A phenylalanine on a helix of the target, a histidine kinase from Cyanobacteriota, is the landmark of this site. Valines and a second phenylalanine extend the hydrophobic surface toward a strand, and acidic residues lie at its edges.

Target sequence: MSIPCQIVVEGNPAIIYASRNGAPDKVRRILKPFLGKFCQEREAAGEYHDTPECLVAQIVVRFGFEICEDDFSNLKVSMTYDPNAEYIYSVESDLTVQVWIPEEEYRQNPALGLKGCRLLPEEGWKID

Starting minibinder, 79 residues: SRLRAILDGEGFTEAEVKERVRKGKAKAVEFMEVFFENGQFKSDRKFVRHLVALYRRSKNKNYRQLGDDIEAIYERMMQ

Every structure and every change in binding described here is predicted, not measured.

At the start, binder Leu3, Leu7, Leu54 and Tyr55 gather around target Phe65. The binder's second helix meets the target strand at Leu75 to Val77, and its third follows the target helix from Glu53 to Val61. Each candidate is made from the best design so far, the template, and compared with it.

If the binder takes on V34E+Y55K, its engagement with the target will likely be severely impaired. In the template, Val34 rests on target Val77 and Tyr55 on target Phe65, whereas the candidate cannot be placed reliably. Both replacements put charge against hydrophobic surface, presumably at a cost in desolvation, but their effects cannot be separated.

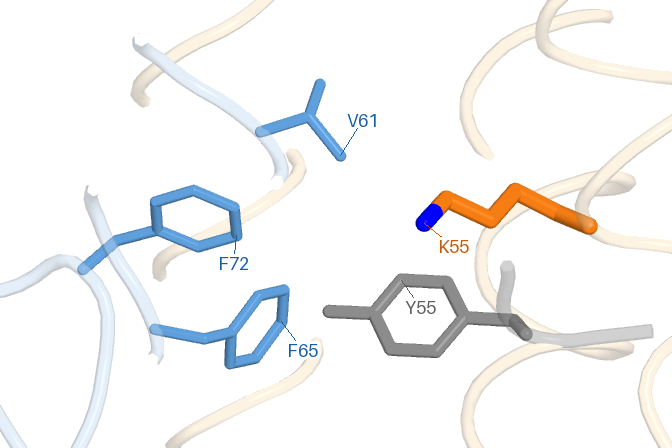
Y55K overlaid on the template pose near target Val61, Phe65 and Phe72, with the old side chain gray, the new one orange and target residues blue. Each close-up shows one of several predicted models, with close polar atoms joined by dashes; the discussion ignores those that don't recur across predictions.

L51V is predicted to be strongly unfavorable for binding. Binder Leu51, on the third helix, sits against target Val61, which the shorter valine only grazes. Binder Leu54 picks up Val61, while binder Phe41 loses target Asn12, Pro13 and Ala14. The position seems to need leucine's reach as well as its hydrophobicity.

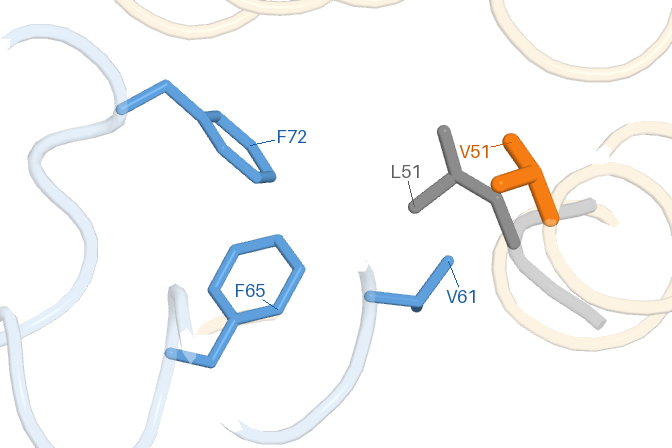
L51V beside target Val61, Phe65 and Phe72.

Carrying R20E, the binder is probably much weaker than the template. Its Arg20, on the second helix, lies against target Asp70 in an acidic loop. With glutamate no convincing bound arrangement emerges, plausibly because like charges now face each other.

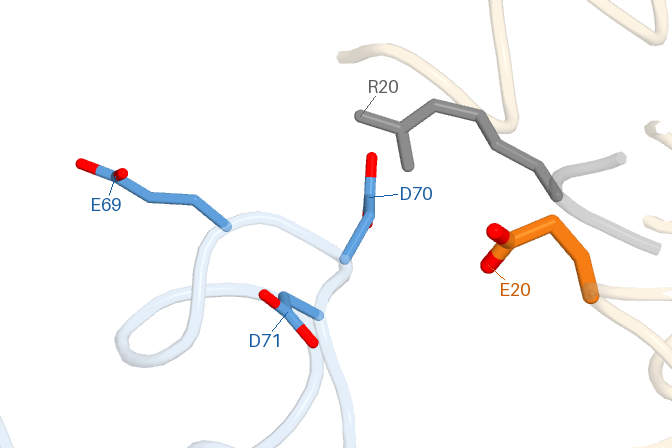
R20E beside target Glu69, Asp70 and Asp71.

K27L is expected to yield a far looser binder. Binder Lys27 lies along target Phe72 and Ser73 and donates a hydrogen bond to the backbone of Leu75. Leucine finds hydrophobic contacts with target Val60, Phe72 and Leu75 but cannot make that bond, and binder Phe31 loses its contact with Phe72. The new packing apparently does not replace the polar anchor.

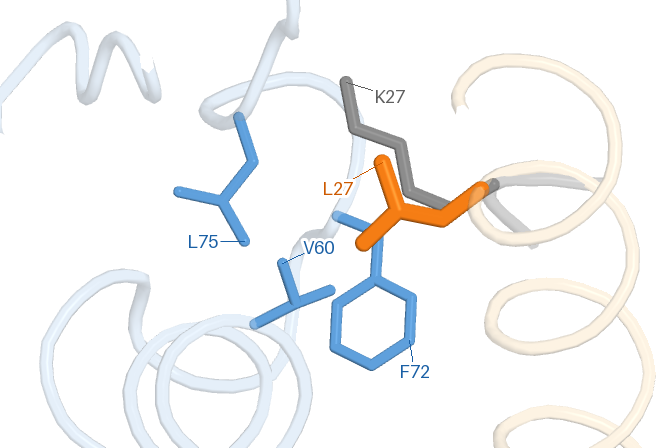
K27L near target Val60, Phe72 and Leu75, with the old binder overlaid on the new pose.

For I6R+F41S+K42Y, the computed result is a large loss of binding relative to the template. Binder Ile6 has no lasting target contact, Phe41 nestles among target Pro13, Ala14, Val77 and Met79, and binder Lys42 leans on target Glu53. The candidate has no dependable placement, so the loss cannot be traced to any one replacement.

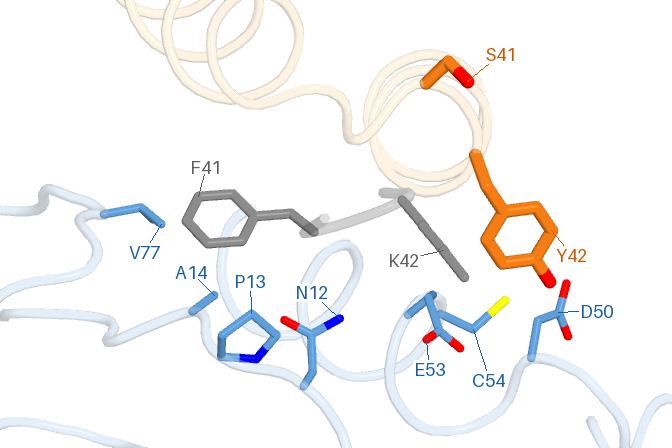
F41S+K42Y overlaid on the template pose near target Asn12, Pro13, Ala14, Glu53 and Val77.

The binder with F31I+F41Y is predicted to outbind the template. Its Ile31 keeps target Phe72 and Val77 from the broader patch that phenylalanine covered, while its Tyr41 makes no persistent target contact. Binder Ser43 switches its hydrogen bond from the backbone of target Glu53 to target Asn12. These sparser contacts do not readily explain the gain, and neither replacement can take sole credit. Both pass into the template.

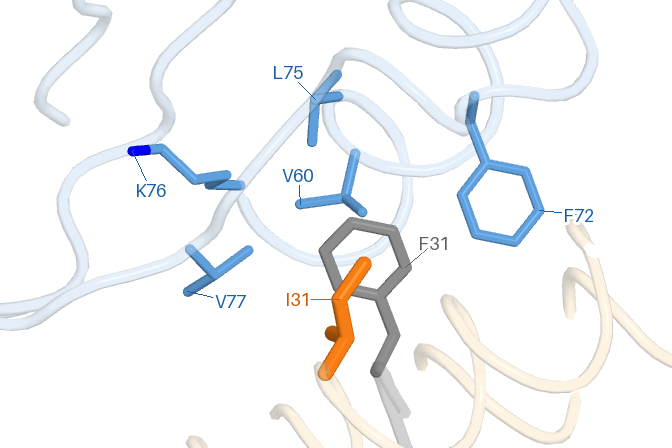
F31I beside target Val60, Phe72, Leu75, Lys76 and Val77.

If the binder takes on K27Y+L54W+Y55W, its engagement will likely be badly impaired. The candidate gives up the lysine that bonds to the backbone of target Leu75 and puts tryptophans near target Val61 and Phe65, and its position on the target becomes uncertain. The lost bond, crowding, or both could be responsible.

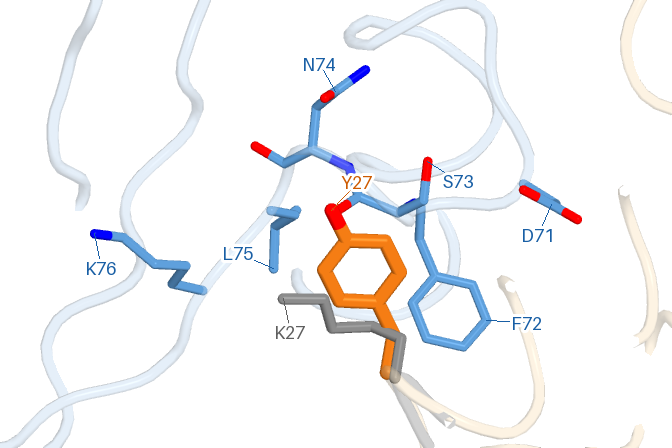
K27Y overlaid on the template pose near target Phe72, Ser73 and Leu75.

L7V is predicted to be neutral for binding. On the binder's first helix, valine touches target Phe65 as leucine does, suggesting that this spot tolerates a shorter hydrophobic side chain. The template keeps Leu7.

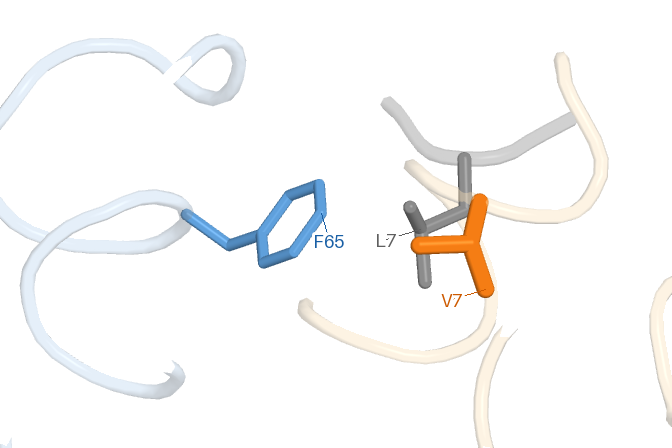
L7V beside target Phe65.

Carrying E30Y, the binder probably holds the target far more weakly than the template does. Binder Glu30, on the second helix, only brushes target Lys76, yet tyrosine leaves the complex poorly defined. So light a contact hardly explains the loss, though the negative charge may matter or the ring may not fit beside the strand.

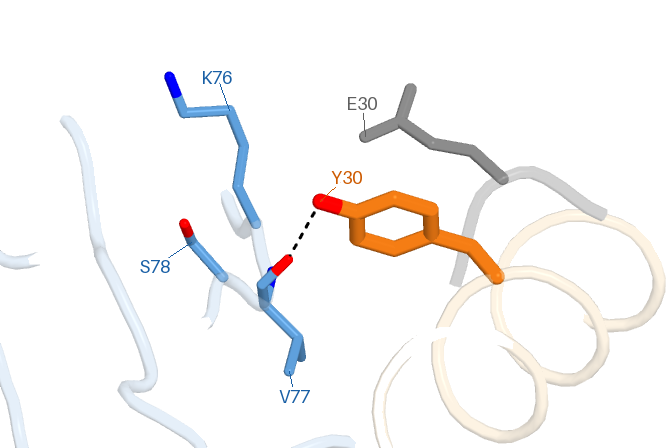
E30Y beside target Lys76, Val77 and Ser78.

S43T is expected to yield a tighter binder. Threonine, early in the binder's third helix, keeps serine's hydrogen bond to target Asn12 and adds packing against target Glu53 and Val56. Binder Lys46 also regains contact with Glu53. The extra methyl group appears to fill a small space without sacrificing the hydroxyl, and Thr43 joins the template.

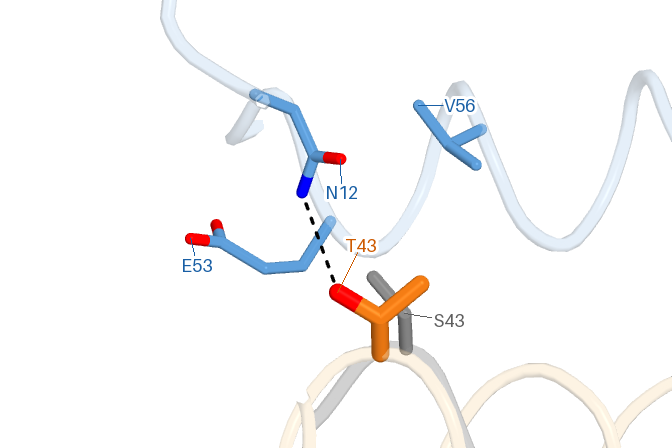
S43T beside target Asn12, Glu53 and Val56.

For K46H, the modelled result is a gain in binding over the template. Histidine, on the binder's third helix, lies against target Glu53 and Cys54 just as lysine does. A compact ring may settle there more easily than a flexible chain, although the unchanged partners leave the reason open. His46 is carried forward.

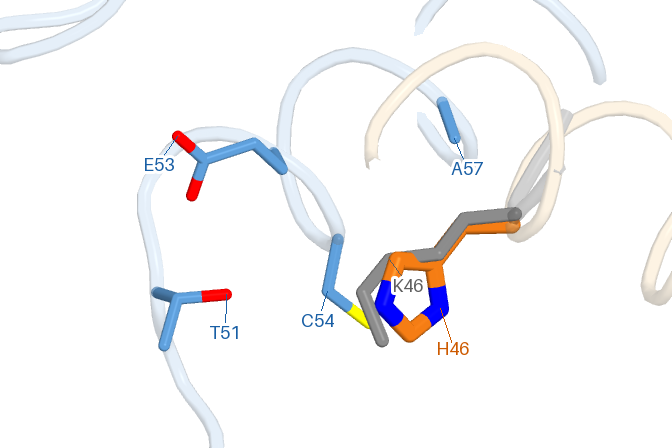
K46H beside target Thr51, Glu53, Cys54 and Ala57.

The binder with Q40L+K42R is predicted to match the template. Its Leu40 keeps glutamine's contacts with target Pro13 and Met79, and its Arg42 stays on target Glu53 while adding a salt bridge to Asp50. Binder Ile6 and Arg20 also gain interactions with target Asp70. The additions bring no evident benefit, perhaps because water competes for the polar ones, and the template stands.

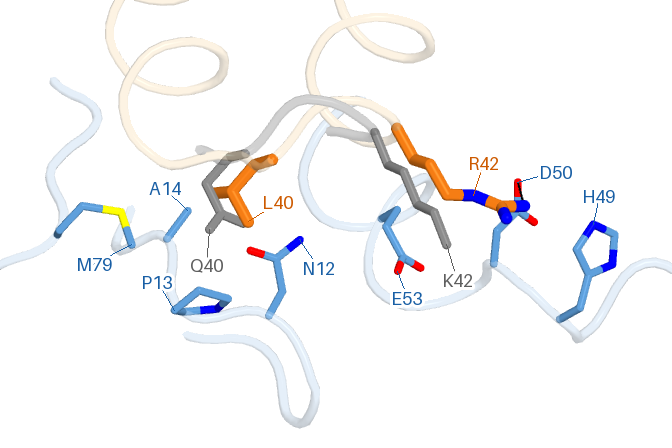
Q40L+K42R beside target Pro13, Asp50, Glu53 and Met79.

If the binder takes on F35Q+L51Y, its engagement will likely be greatly impaired. In the template, Phe35 covers target Val77, and Leu51 meets target Val61 and Phe65. The candidate makes one position polar and the other bulkier, and no trustworthy complex results. Either change could disrupt the hydrophobic center of the interface.

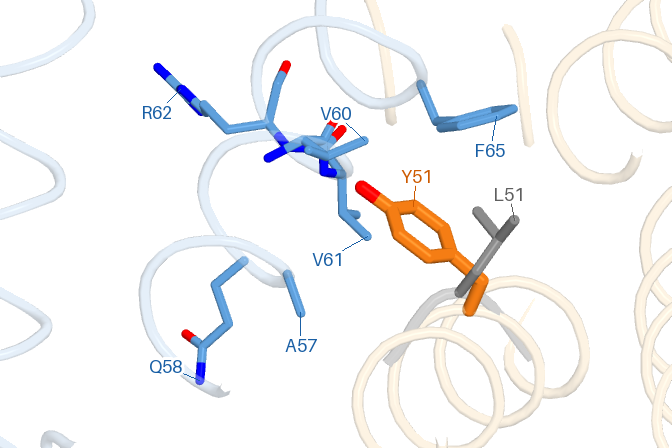
L51Y overlaid on the template pose near target Val60, Val61 and Phe65.

L3A is computed to be neutral for binding. Binder Leu3 only skims target Phe65 and Glu66, and alanine settles against Phe65. Binder Arg2 gains a salt bridge to target Glu69, while binder Gln40 loses target Met79. A large side chain seems dispensable here, but the template is unchanged.

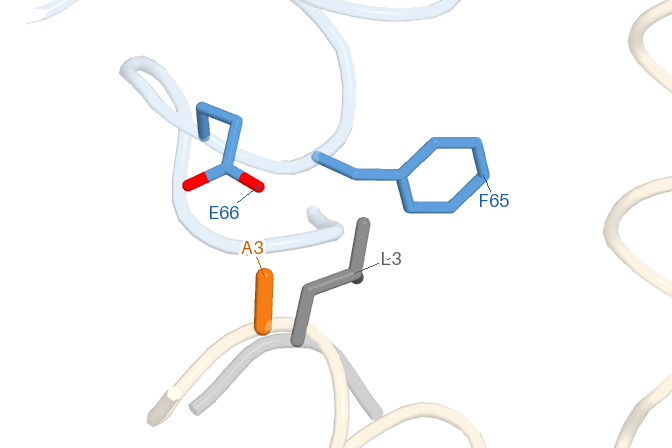
L3A near target Phe65 and Glu66, with the old binder overlaid on the new pose.

Carrying Q40L alone, the binder is probably no different in strength from the template. Either side chain in this binder loop lies against target Pro13 and Met79, so extra hydrophobicity seems to buy nothing. Gln40 stays.

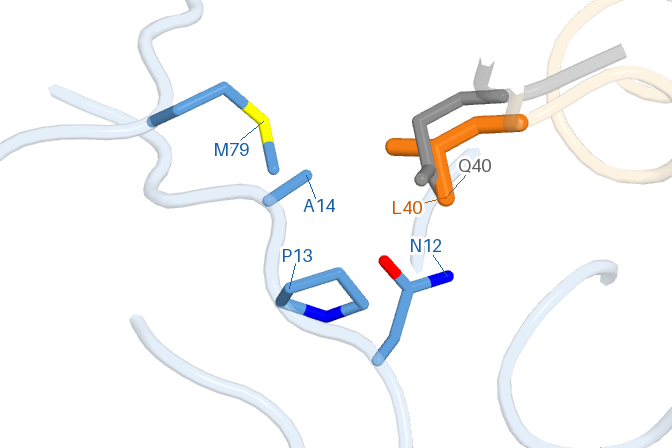
Q40L beside target Asn12, Pro13, Ala14 and Met79.

K23M+E30A+V34A is expected to yield a much looser binder. Binder Lys23 rests on target Asp71 and Phe72, whereas methionine scarcely reaches Phe72. Binder Ala30 loses the light touch on target Leu75 and Lys76, and binder Ala34 only grazes target Val77 and Met79. The binder shifts, plausibly because its second helix loses support at several points together.

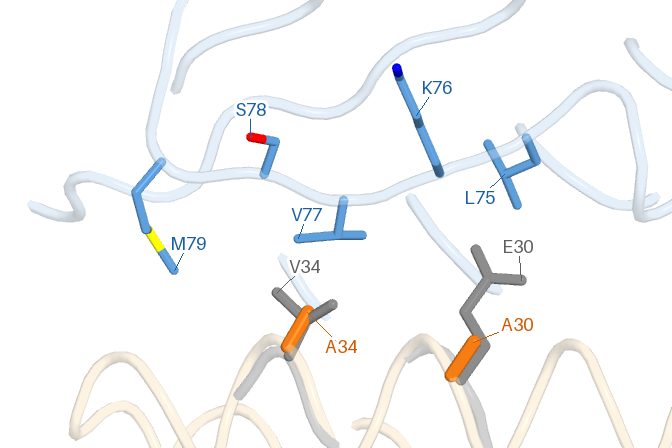
E30A+V34A beside the target stretch from Leu75 to Met79.

For L3A+I6V+K42R, the predicted result is a gain in binding over the template. Binder Ala3 now rests on target Glu66, binder Val6 has no stable contact, like the isoleucine before it, and binder Arg42 keeps lysine's contact with target Glu53. These contacts do not account for the gain. L3A is neutral alone and K42R is neutral alongside Q40L, but I6V has no separate test, so the credit belongs to the combination. All three enter the template.

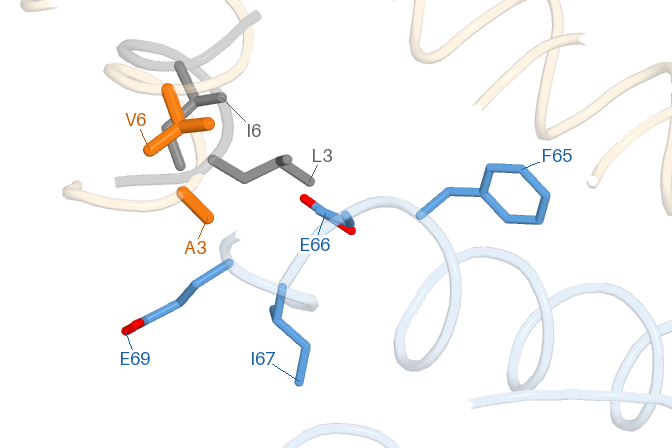
L3A+I6V beside target Phe65, Glu66, Ile67 and Glu69.

The binder with L51Y is predicted to underperform the template. Its Leu51 contacts target Val61 and Phe65, and tyrosine trades both for target Phe72. Taken with the valine result, this suggests a space fitted to leucine, which a shorter side chain underfills and a large ring cannot occupy in the same way.

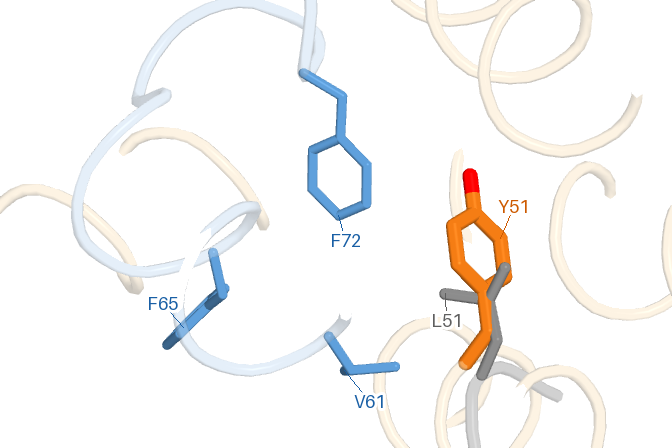
L51Y beside target Val61, Phe65 and Phe72.

If the binder takes on G24I, its engagement will likely be preserved. Binder Gly24, on the second helix, lies just within reach of target Phe65 and Phe72, and isoleucine makes fuller contact with Phe65. There appears to be room for a side chain but little reward, so glycine stays.

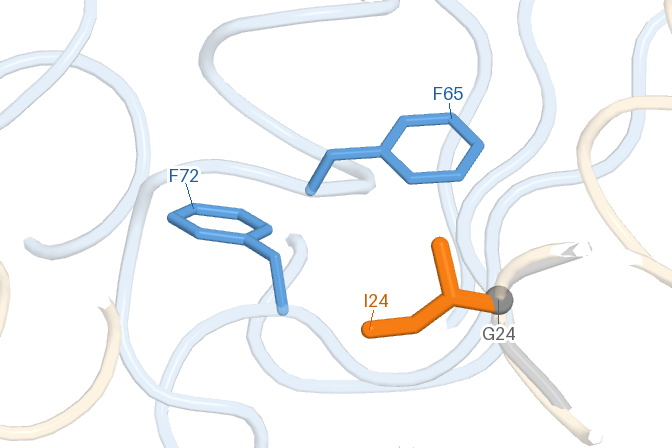
G24I beside target Phe65 and Phe72.

The best design overall carries L3A+I6V+F31I+F41Y+K42R+S43T+K46H. It is predicted to bind far better than the starting design, with a confidently modelled interface.

Final sequence: SRARAVLDGEGFTEAEVKERVRKGKAKAVEIMEVFFENGQYRTDRHFVRHLVALYRRSKNKNYRQLGDDIEAIYERMMQ

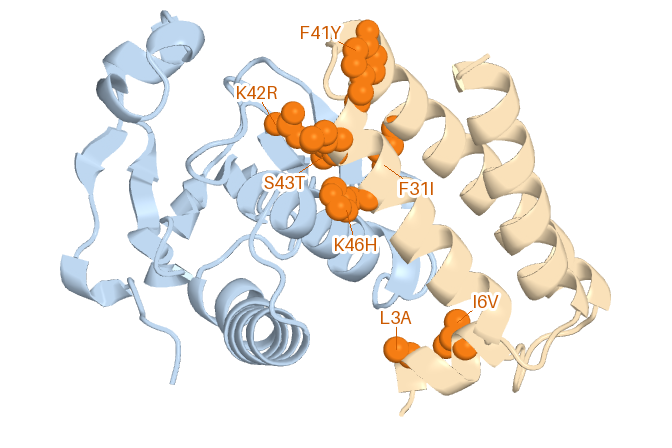
The final complex, with the target pale blue, the binder pale orange and side chains that differ from the start as orange spheres.

The predictions favor a closely fitted hydrophobic center over target Val60, Val61 and Phe65, supplied by binder Ile31, Phe47, Leu51, Leu54 and Tyr55, with binder Val34 and Phe35 covering target Val77. Around it they favor specific polar anchors on the binder: Arg20 paired with target Asp70, Lys27 bonded to the backbone of target Leu75, Thr43 bonded to target Asn12 while packing against Val56, and His46 against target Glu53 and Cys54, with a hydrogen bond to Asp50 in the final model. Binder positions 3, 7, 24 and 40 tolerate the aliphatic replacements tried.

The predictions disfavor an acid at binder position 20, a hydrophobic residue in place of Lys27, tyrosine in place of Glu30, and either valine or tyrosine in place of Leu51. Less certainly, since the evidence comes from combined replacements, they also argue against charged, polar or oversized side chains in the hydrophobic center, and against trimming the second helix where it meets the target strand.